User: The target is a DUF4375 domain-containing protein from Paenibacillaceae.

Target sequence: MSQTIKEIYSLNQNNQNAEPEYALDKWYARLINKTADEIDLEDVSRMLTQNVFIDLGIKKAMEILSEDPIAGVFYDGQLLELLSAVDLDEFKDLSQLKLLLQEINNNLSNFDWSSEEDQIEYNELLTNCLNRINL

Starting minibinder: MSEEELREELKELKEEIEELAEEAGSEDVVPVKVTVKIGDVEVSETINIHPKLIEEVYKLVKRFGFPHGMQLIDILYDLVRNR

Advisor: Every structure and change in binding discussed here is a computed prediction, not a measurement.

User: Are the binder mutations I54Q, E55F and D74E favourable together?

Advisor: No, they are predicted to be strongly unfavourable. Originally, binder I54 and E55 rest against target F74, while binder D74 forms a salt bridge with target R46 and a hydrogen bond with Q50. The variant has no reliable bound pose, and no single mutation can be blamed.

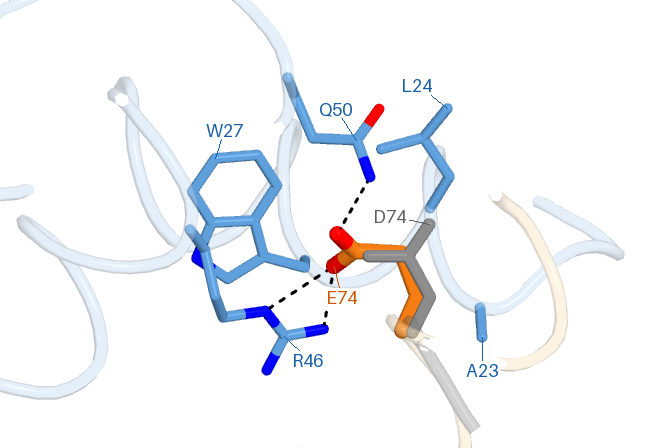
Binder D74E, with the old side chain gray, the new one orange, and target A23, L24, R46 and Q50 blue. These views use one predicted model apiece and draw its polar contacts as dashes; the discussion ignores those that don't recur across predictions.

User: What would you anticipate from I54W, Q71F and D74V?

Advisor: A large predicted decline, with no convincing complex. Valine cannot keep the salt bridge to target R46, and bulky rings replace the binder residues beside target F74 and Y22. Any of these could contribute.

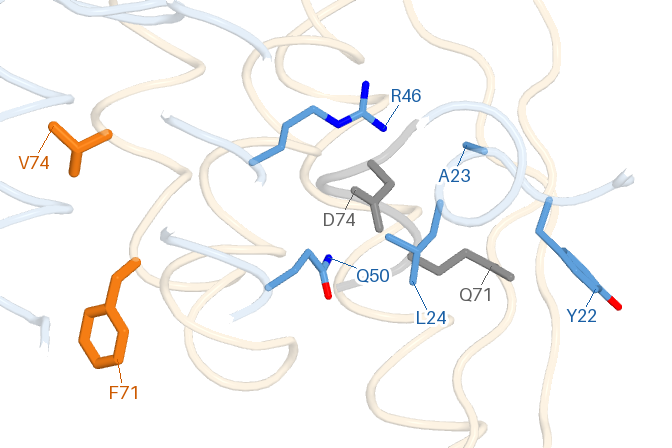
D74V and Q71F, overlaid on the earlier pose, near target Y22, R46 and Q50.

User: Suppose Y77R were present. Would the binder be poorer?

Advisor: Yes, it is predicted to be far poorer. Binder Y77, on helix 3, lies against target E42, S45, R46, V73 and F74 and hydrogen-bonds to Q78. Arginine yields no dependable pose, perhaps because a flexible, charged chain cannot replace that ring.

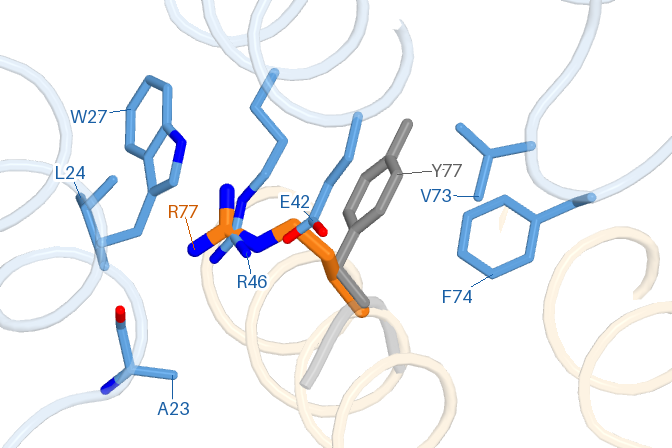
Y77R, overlaid on the earlier pose, near target E42, R46, V73 and F74.

User: Is K52N a favourable change?

Advisor: Yes, it is predicted to be favourable, and this variant becomes the running best. Neither residue at this binder loop position touches the target consistently, so the contacts do not explain the gain.

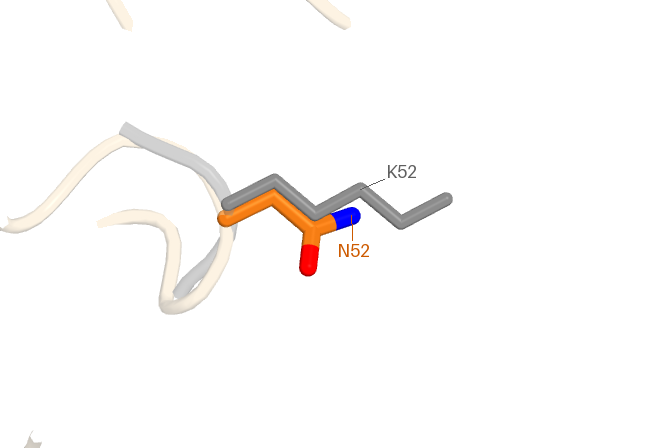
K52N, with no target residue close enough to draw.

User: With K52N kept, what would you expect from D74N?

Advisor: A decline in predicted binding. On helix 3, binder N74 hydrogen-bonds to target R46 but loses the salt bridge, the bond to Q50 and the contact with A23. In this setting, the new bonds apparently fail to compensate.

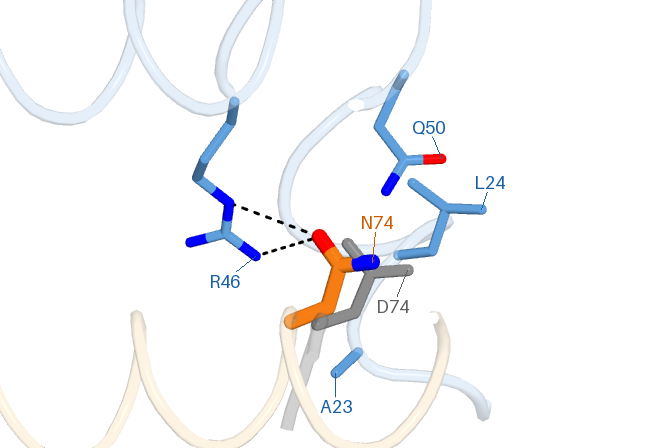
D74N beside target A23, L24, R46 and Q50.

User: Would I54Y with K62R make a poorer binder?

Advisor: Yes, a poorer one in the predictions. On helix 2, binder Y54 only grazes target F74, where isoleucine sits against the ring. Binder R62 keeps the salt bridge to target E81 but loses lysine's hydrogen bond to Y75. Either loss could matter.

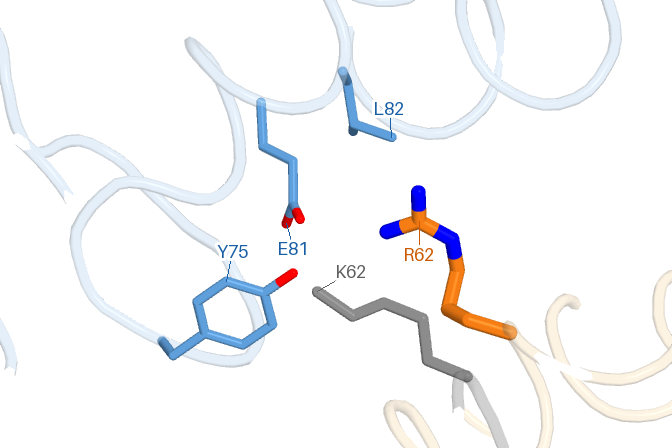
K62R beside target Y75, E81 and L82.

User: Could you say whether Y58L is favourable?

Advisor: It is predicted to be very unfavourable. Binder Y58, on helix 2, presses against target F74 and Y75 and hydrogen-bonds to Q78. Leucine has neither ring nor hydroxyl, which may be why no reliable pose emerges.

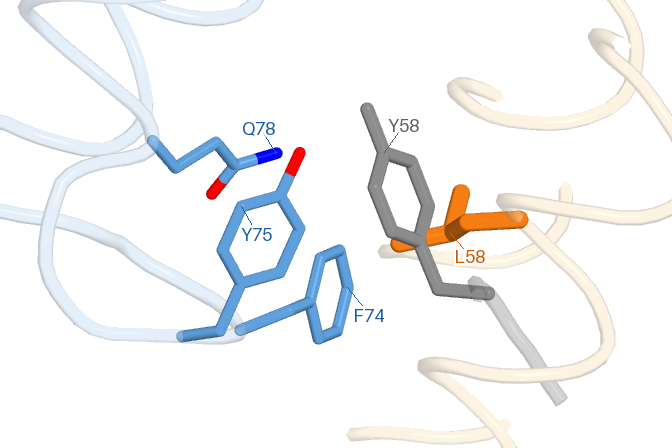
Y58L beside target F74, Y75 and Q78.

User: What outcome would you anticipate for E55S, Q71M and R81V?

Advisor: A predicted decline. Binder S55 still touches target F74 and adds a hydrogen bond to its backbone, but binder M71 loses a faint contact with target Y22. Binder V81 touches target E42 without arginine's salt bridge, a plausible cost that this variant does not isolate.

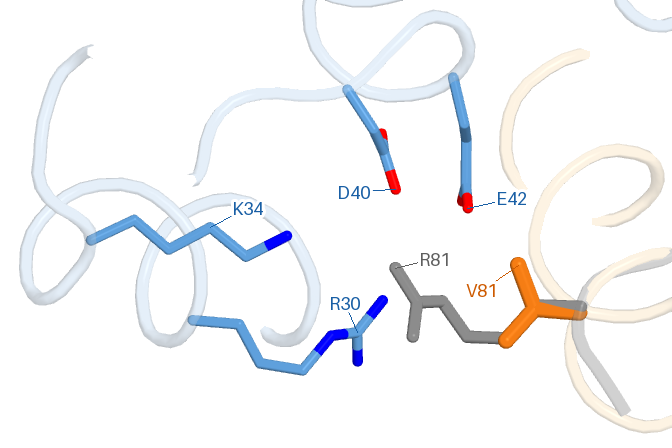
R81V near target R30, K34, D40 and E42.

User: Suppose I54Y, K62E and D74E were present. Would binding be poorer?

Advisor: Yes, modelled binding is poorer. Binder E74 retains the links to target R46 and Q50, and contacts with target Y22 appear elsewhere. However, binder Y54 hardly reaches target F74, and binder E62 puts a negative charge beside target E81, probably turning attraction into repulsion.

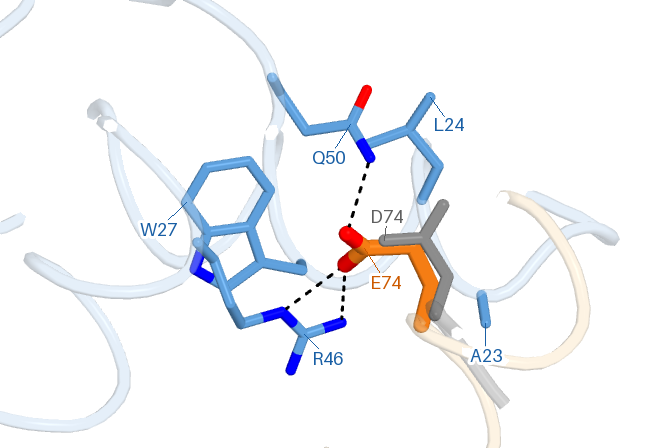
D74E beside target A23, L24, R46 and Q50.

User: Is T35P favourable for binding?

Advisor: It is predicted to be neutral, and is not kept. Proline, on strand 1, gains a contact with target Y22, as do binder K37 and E42. Possibly offsetting this, binder E42 nears the like-charged target E21, and binder E55 loses touch with target F74.

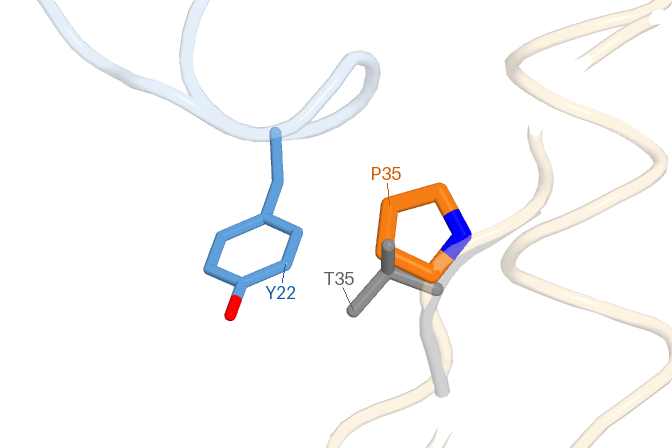
T35P beside target Y22, with the old binder overlaid on the new pose.

User: What would you expect from R81D?

Advisor: A steep decline in predicted binding. Binder R81, on helix 3, pairs with target E42 despite the positive R30 nearby. Aspartate replaces that salt bridge with two neighbouring negative charges, which likely repel.

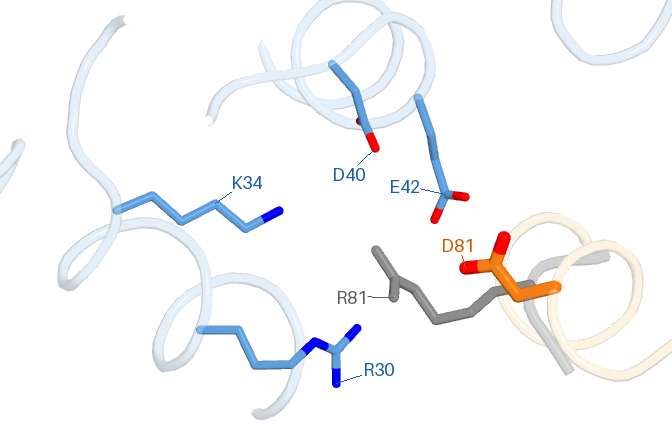
R81D near target R30, K34, D40 and E42.

User: Would the binder be poorer with Y77T?

Advisor: Yes, much poorer by prediction, with no trustworthy pose. Threonine keeps a hydroxyl but is probably too short to reach target Q78 or cover the surface between R46 and F74 as tyrosine does.

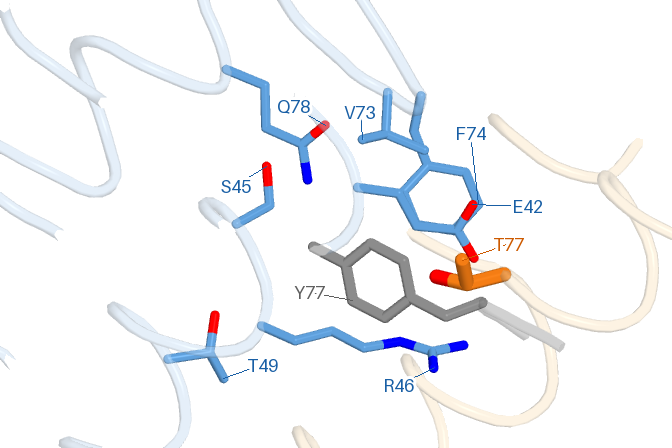
Y77T among target E42, S45, R46, V73, F74 and Q78.

User: Are Y58F, Q71T and R81K favourable together?

Advisor: No, they are computed to be highly unfavourable, leaving the pose uncertain. Binder F58 keeps the ring but lacks the hydroxyl for bonding to target Q78. That may matter, but so may the shorter binder side chains near target Y22 and E42.

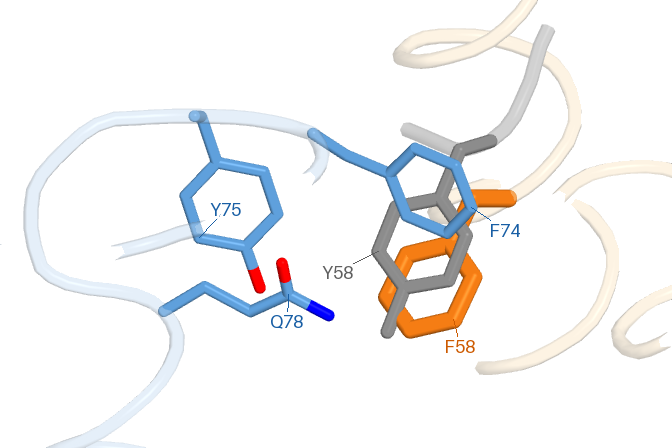
Y58F beside target F74, Y75 and Q78.

User: What do you anticipate for Y77E?

Advisor: A large predicted decline, again without a credible pose. Glutamate removes the binder's ring and would bring negative charge near target E42. Positive, small polar and negative replacements all fare badly, suggesting that tyrosine's shape matters here.

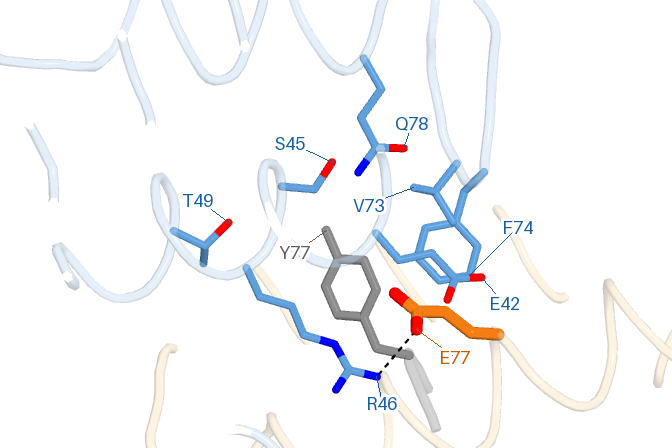
Y77E among target E42, S45, R46, V73, F74 and Q78.

User: Suppose T35P and D74N were both present. Would the binder be poorer?

Advisor: No, it is predicted to be better, and both mutations join K52N in the running best. Binder P35 meets target Y22, while binder N74 trades its salt bridge for hydrogen bonds to target R46 and nestles against A23, L24 and R46. Binder E42 bonds to target Y22, and binder Q71 now lies against that ring and bonds to the target's A23 backbone. Alone, T35P is neutral and D74N harmful, so the benefit seems to come from a fit that needs both.

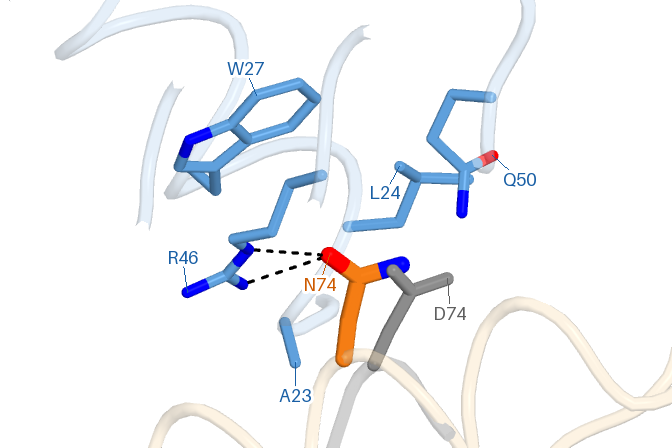
D74N beside target A23, L24, W27, R46 and Q50.

User: Is adding V32E, M70N and V80K favourable?

Advisor: Yes, the prediction is favourable, and all three enter the running best. On helix 3, binder K80 keeps valine's contact with target F74 and also reaches V73, plausibly through lysine's long hydrocarbon stem. Binder N70 touches target Q50 as methionine does, and binder E32, on strand 1, has no stable target contact. The credit cannot be divided among them.

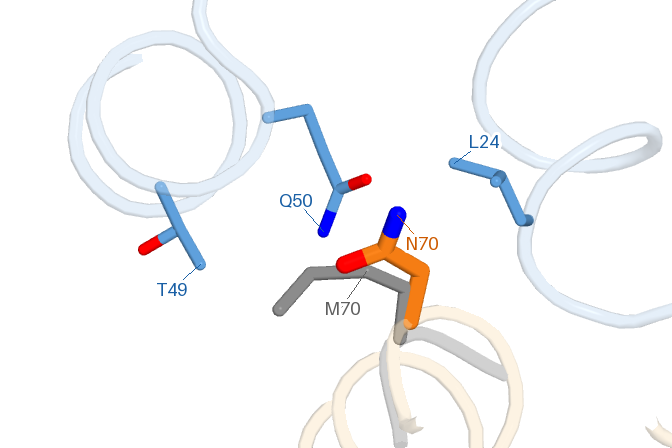
M70N beside target L24, T49 and Q50.

User: What would you anticipate from I54L?

Advisor: A large decline in predicted binding. Leucine still touches target F74, and binder Y58 gains packing against target Q78, but binder Q71 loses its hydrogen bond to target A23 and its packing against L24. Different branching may shift the binder's seating, though the local contacts do not explain so large a drop.

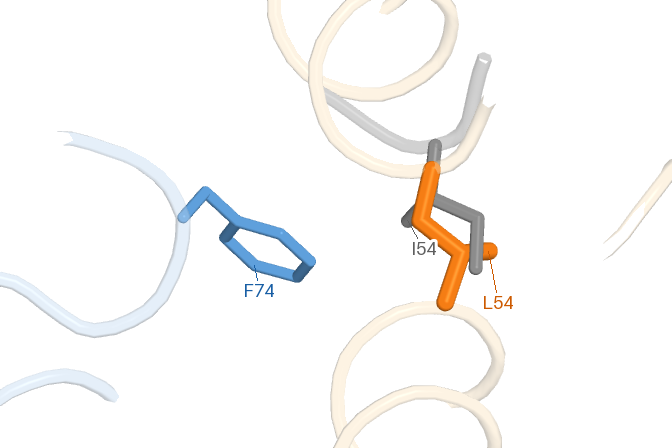
I54L beside target F74.

User: Which design is best overall?

Advisor: The one carrying V32E, T35P, K52N, M70N, D74N and V80K. It is predicted to bind far better than the start, with a confidently modelled interface.

Final sequence: MSEEELREELKELKEEIEELAEEAGSEDVVPEKVPVKIGDVEVSETINIHPNLIEEVYKLVKRFGFPHGNQLINILYDLKRNR

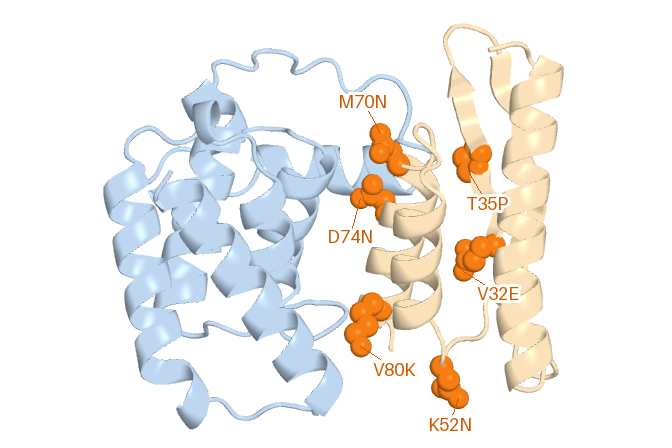
The final complex, with the target pale blue, the binder pale orange, and side chains that differ from the start as orange spheres.

User: What does this target want from a binder?

Advisor: The predictions favour tyrosines at binder positions 58 and 77, both lying against target F74 and bonding to Q78. Around that same target ring, they favour keeping binder I54 and L76, and they accommodate lysine at 80. They also favour complementary charges: binder K62 opposite target E81 and binder R81 opposite target E42. Binder D78 pairs with target R30 and R46, though no variant tests it.

Along target Y22 to D25, the preferred arrangement combines binder P35 and N74, with binder Q71 supplying hydrogen bonds. Without that proline, aspartate does better at 74.

The predictions argue against replacing either tyrosine, putting an acid at binder position 81, or exchanging I54 even for leucine. An acid at binder position 62 also looks unwise, although that evidence comes only from a combined variant.